How can a small helical protein satisfy a surface where greasy and aromatic side chains lie among charges and exposed backbone? Burying nonpolar groups is generally favorable, but polar groups stripped of water need new partners. That is the problem posed by this site on a cohesin domain-containing protein from uncultured Acetatifactor sp.

Target: INMNGIYDVYDYAYTMFHLDDGTTMTGKPEGSIALVPESESVKAGETFTMTVLAKDALNVNAFGKVIDYNPAKLEFVSIEGNDSVKQMENLTVNKVYSDGTAYVNLAFANRGNKKLYNGSDELAVITMKALVDVRPAEEMECEGVLLIGPGFDTV

Starting binder, with two helices and 67 residues: SKEELIKEFVKKLKKLIQEFDDRQDELSKGVGPEEAEEFLKKRKKARREFKAKVNKLIAKYKNKINN

The two are predicted to dock like this:
Amino acid sequence: INMNGIYDVYDYAYTMFHLDDGTTMTGKPEGSIALVPESESVKAGETFTMTVLAKDALNVNAFGKVIDYNPAKLEFVSIEGNDSVKQMENLTVNKVYSDGTAYVNLAFANRGNKKLYNGSDELAVITMKALVDVRPAEEMECEGVLLIGPGFDTV
Amino acid sequence: SKEELIKEFVKKLKKLIQEFDDRQDELSKGVGPEEAEEFLKKRKKARREFKAKVNKLIAKYKNKINN
């Protein structure tokens, strides 16, 4: 659990390892994963997508990010993993707090002894709704998605 | 099957996380400077209880998977 009391993808990776510890796979994670908004600007009332995009990723056992957003401006709708990560569990949750803050806790982690992800693929699609006119990249941090390897190394 | 047990585990884990998030949100209501020390104590207790629930869930499903 991080400093804000959030059970994040690192916690999920550790949990899944302890649930099924039959693998001794090794390798450091490499590459990057980022969020790519479908549009630079979105009008109030419209839904839009953010693509979770991998670039030259290697040895990924889990990936995720706690993505803060302003719930007065945006609403979380859904997240779906694409074919590239269908072996992983989608552990993503959304929380809107009474103090006017919110997050999407993006989290995908391997189920036990599955192969590590390697590649450059569209991994998942997050759907949001604009409640006011927004520029998505100004409202959500699109970089810094954590990649977790089989030994809990991160990039 | 193992796959089914893992899916059950994930579903129950997500429920525990949602309950913990809701608990933390409830504890934070109406907290000002005069309530800060008591709030921090309650939050620490809630975190400890949540960790215990997660550990019990892991142990239960690890046992089911291996037996």

All structures and outcomes here come from computational prediction, and none has been confirmed by experiment. Each trial makes substitutions in the template, meaning the best design so far, and is compared with it.

Problem: What do D22E and Q24R, both in the binder's first helix, do to the starting design?

Solution: They are predicted to be harmful, and the template stays. Binder D22 forms a salt bridge with target K95, and Q24 hydrogen-bonds to the backbone of target G5. The variant cannot be placed reliably, so the fate of these contacts is unknown.

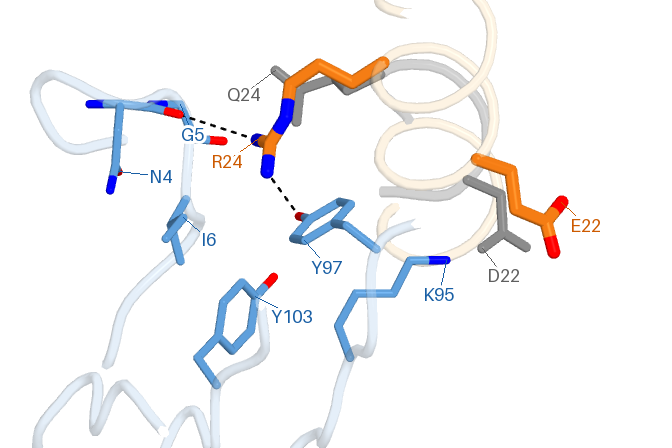
Q24R and D22E near target G5 and K95, with old side chains gray, new ones orange and target residues blue. Each close-up shows one of several predicted models, with close polar atoms joined by dashes; the description keeps to bonds found in a majority of the models.

Problem: V10I and I58F enlarge a nonpolar side chain on each helix. How does the design respond?

Solution: It ranks about the same, so neither is kept. I10 adds target M16 to its contacts with E89 and L91, and F58 reaches beyond target T15 to H18 and L19. Losses elsewhere, including binder I65 against target L19, may offset these gains.

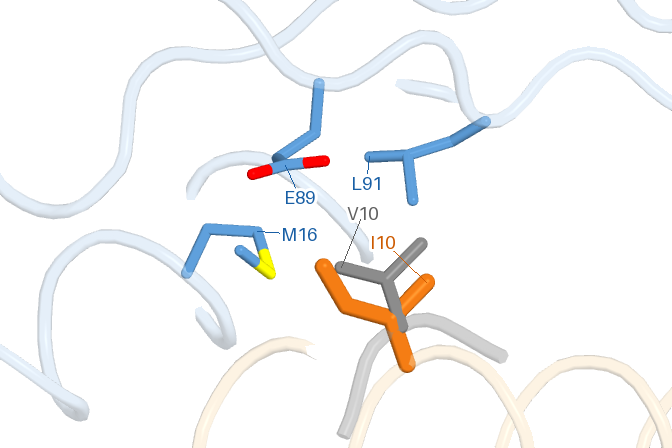
V10I beside target M16, E89 and L91.

Problem: What follows from combining I6V, K7Q and R47Q?

Solution: The set is predicted to be harmless, but is not adopted. V6 keeps target R111 and loses E89, to which binder Q7 now hydrogen-bonds. In the second helix, Q47 gives up arginine's bond to the backbone of target M3. The trades may roughly cancel.

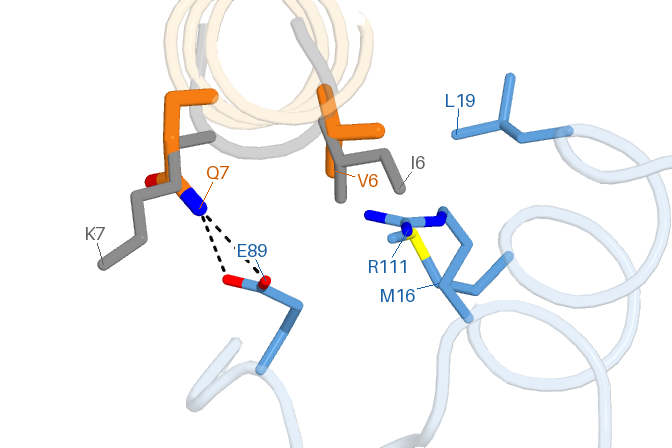
I6V and K7Q near target E89 and R111.

Problem: How do Q24A, the loop substitution K29M and I65V fare?

Solution: Computed binding goes down, and the template stands. In the template, Q24 bonds to target G5, K29 grazes target S98, and I65 rests on target L19. The variant has no dependable placement, so contacts cannot explain the drop.

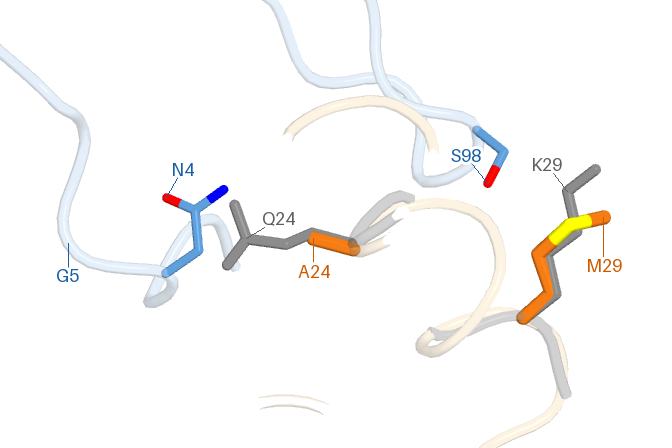
Q24A and K29M near target G5 and S98.

Problem: What happens with I17V in the first helix and F39Y in the second?

Solution: The design is predicted to bind much more tightly and becomes the template. V17 sits against target Y7 and Y12 as isoleucine does, while position 39 has no stable target contact before or after. Binder F9 and V10 gain contact with target M16, and Q18 with target V93. The smaller valine may let the helix settle closer, though neither substitution is tested alone.

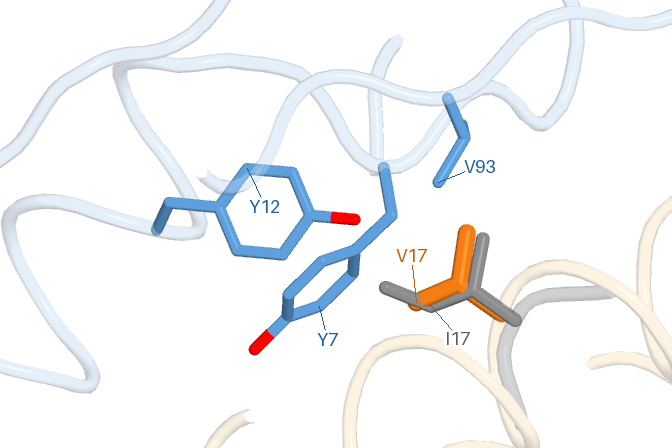
I17V beside target Y7, Y12 and V93.

Problem: What is the effect of K2M, Q24M and F50L?

Solution: They are predicted to be helpful, and all are carried forward. M2 loses a salt bridge with target D20, M24 loses the bond to target G5, and L50 keeps target Y7 but not I1. Meanwhile, binder L13 gains target T15, and R47 bonds to the backbone of target G5. This rearrangement may compensate, but the contacts do not clearly explain the gain.

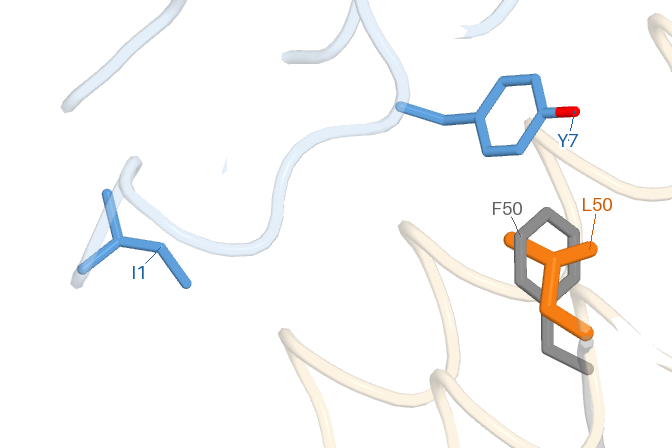
F50L beside target I1 and Y7.

Problem: F20Y adds a hydroxyl in the first helix, and K51E reverses a charge in the second. What results?

Solution: The variant ranks higher and becomes the template. Y20 still lies against target G5 and now also hydrogen-bonds to its backbone, while E51 only brushes target I1. The new bond is a plausible cause, although a contribution from E51 cannot be excluded.

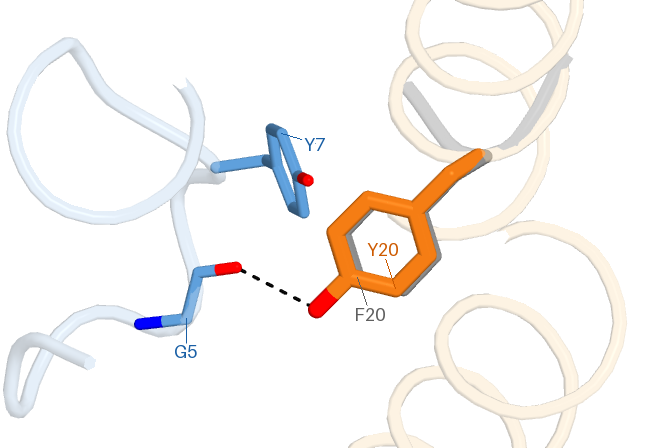
F20Y beside target G5 and Y7.

Problem: What comes of trimming side chains with F9I and V54A?

Solution: Computed binding is essentially unchanged, and the template stays. F9 covers target T15, M16 and L19, whereas I9 keeps only L19, and A54 scarcely reaches valine's partner, target T15. Binder I58 picks up target L19, perhaps making up the difference.

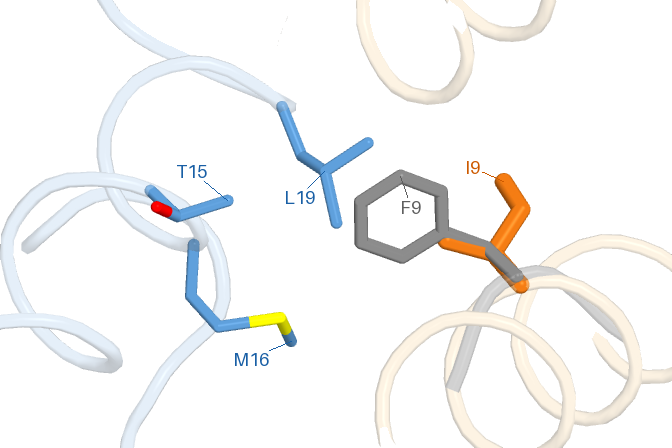
F9I beside target T15, M16 and L19.

Problem: How does a design with V17W, Q18S and R47Y compare?

Solution: It ranks far lower and is dropped. In the template, V17 nestles against target Y7 and Y12, Q18 meets target V93, and R47 lies on target Y7 while pairing with D11. Crowding by tryptophan or loss of the salt bridge could matter, but the variant's placement is too uncertain to tell.

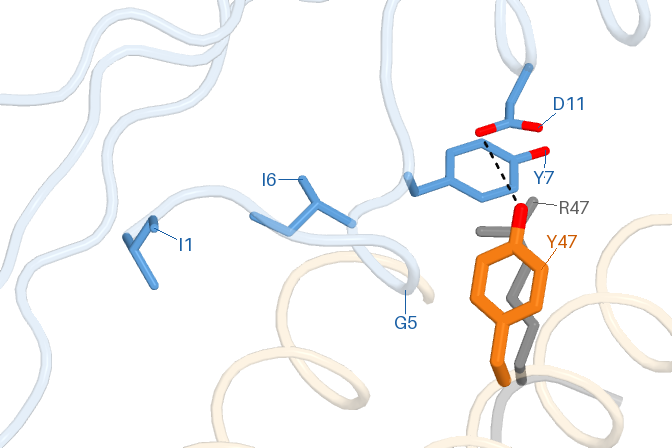
R47Y near target Y7 and D11.

Problem: What do V10E, D21P and I58A do together?

Solution: They are expected to reduce affinity sharply and are discarded. In the template, V10 contacts target E89 and L91, binder D21 bonds to target Y103, and I58 covers target T15 and H18. No reliable complex emerges. Possible causes include repulsion from target E89, a helix disrupted by proline, and lost nonpolar contact.

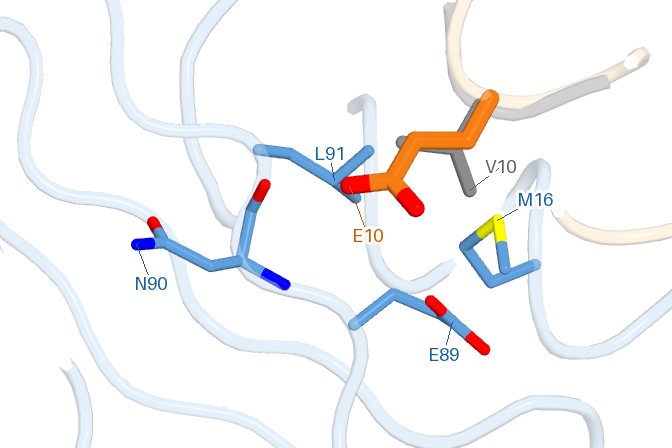
V10E near target E89 and L91.

Problem: Where do K14R, K29I and L50I leave the design?

Solution: It is predicted to bind more weakly, so the template stands. R14 preserves lysine's bonds to the backbone of target N90 and T92 but loses contact with V93. I29 loses a glancing touch on target S98, and I50 still meets target Y7. Arginine may fit less neatly, though its effect is not isolated.

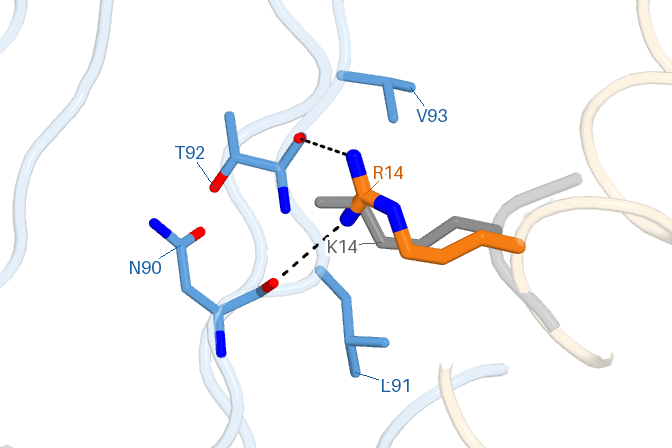
K14R beside target N90, L91, T92 and V93.

Problem: What is expected from R43L and Y61N in the second helix?

Solution: Computed binding falls steeply, and neither is kept. R43 hydrogen-bonds to the backbone of target M3 and N4, which a leucine side chain cannot do, while Y61 only skims target L19. Without a trustworthy placement for the variant, the cause remains uncertain.

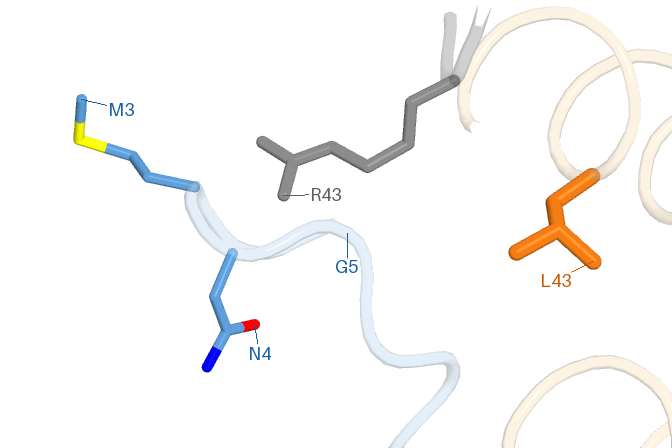
R43L, laid onto the template's pose, near target M3, N4 and G5.

Problem: How does the binder respond to D21A with R43K?

Solution: It ranks lower, leaving the template in place. A21 still touches target K95 but loses the hydrogen bond to Y103. K43 stays positive yet loses the backbone bonds to target M3 and N4, suggesting that charge alone cannot replace arginine's reach and branched hydrogen-bonding group.

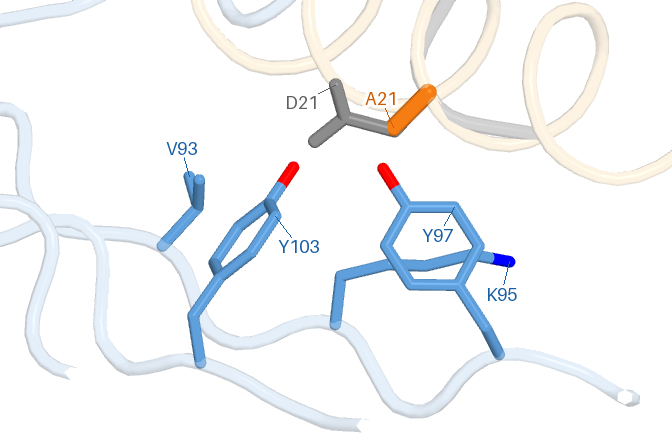
D21A beside target K95 and Y103.

Problem: What if R43L is paired with I6Q?

Solution: The pair is predicted to be harmful and is set aside. L43 loses the backbone bonds and hardly reaches target N4, while Q6 keeps target R111 but loses E89. The set containing I6V tolerates that same loss of E89, which points tentatively to position 43.

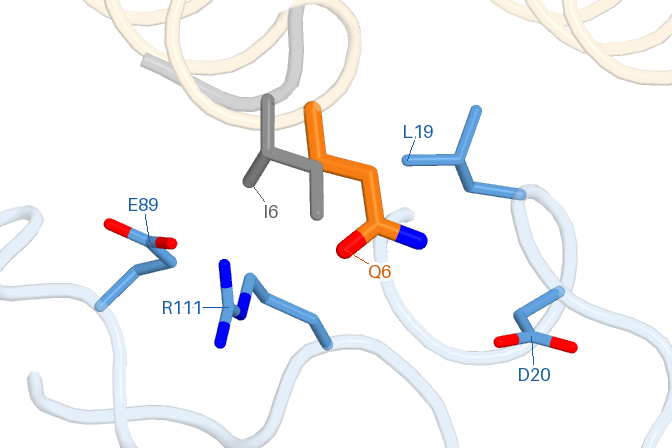
I6Q near target E89 and R111.

Problem: K14M, D21Y and D25G all lie along the first helix. What is their effect?

Solution: The variant is predicted to bind far more weakly and is not kept. M14 retains target L91 but loses V93 and the backbone bonds. Y21 trades its bond to target Y103 for one to the Y7 backbone. G25 gives up a salt bridge with target K95 and hydrogen bonds to S98. The binder shifts, plausibly because these polar anchors are gone.

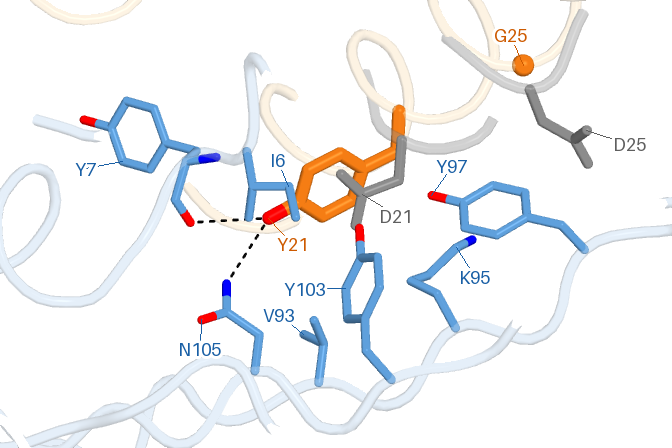
D21Y and D25G near target Y7, K95, Y97 and Y103.

Problem: What follows from K14N with I65V?

Solution: The design ranks far lower, and the template stays. N14 seems too short to bond to the backbone of target N90 and T92, and V65 contacts target R111 instead of L19. Binder D21 also loses its bond to target Y103, suggesting a disturbance along the helix.

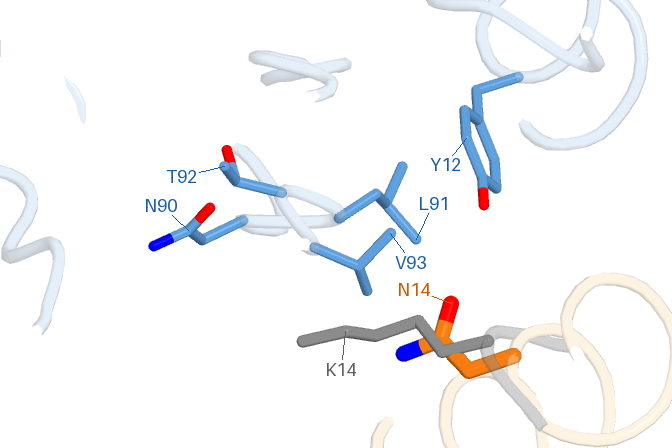
K14N near target Y12, N90, L91 and T92.

Problem: How do V17Q, Q18D and L50F fare?

Solution: They are predicted to be very harmful and are not adopted. Q17 gains hydrogen bonds to target Y12 and the Y7 backbone, and F50 keeps target Y7. However, D18 loses target V93, and binder D25 loses its salt bridge with target K95. The new bonds may not repay the cost of burying an amide where valine fits.

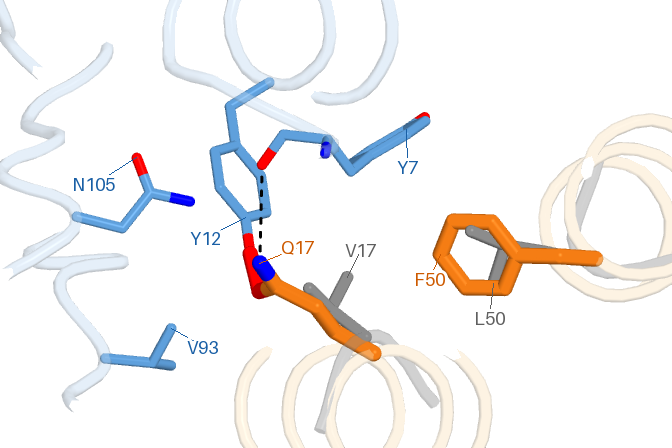
V17Q and L50F beside target Y7 and Y12.

The best design overall carries K2M, I17V, F20Y, Q24M, F39Y, F50L and K51E, and is predicted to bind much more tightly than the start.

Final sequence: SMEELIKEFVKKLKKLVQEYDDRMDELSKGVGPEEAEEYLKKRKKARRELEAKVNKLIAKYKNKINN

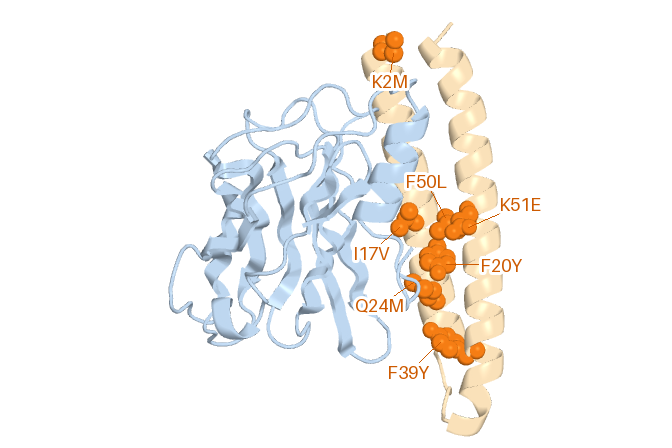
The final complex, with the target pale blue, the binder pale orange and side chains that differ from the start as orange spheres.

Because the substitutions come in groups, preferences at single positions are inferences. The predictions favor a nonpolar binder face, with compact valine at 17 against target Y7 and Y12, supported by F9, V10, L13, L50 and I58. Moderate nonpolar swaps at 6, 9, 10, 54 and 58 appear tolerated.

Around that face, they favor side chains that bond to exposed backbone: lysine at 14 for target N90 and T92, tyrosine at 20 for target G5, and arginine at 43 for target M3 and N4. Binder aspartates at 21, 22 and 25 suit the patch formed by target K95, S98 and Y103. The predictions argue against removing these polar anchors, putting a bulky or polar residue at 17, placing an acid at 10, or introducing proline or glycine along this face of the first helix.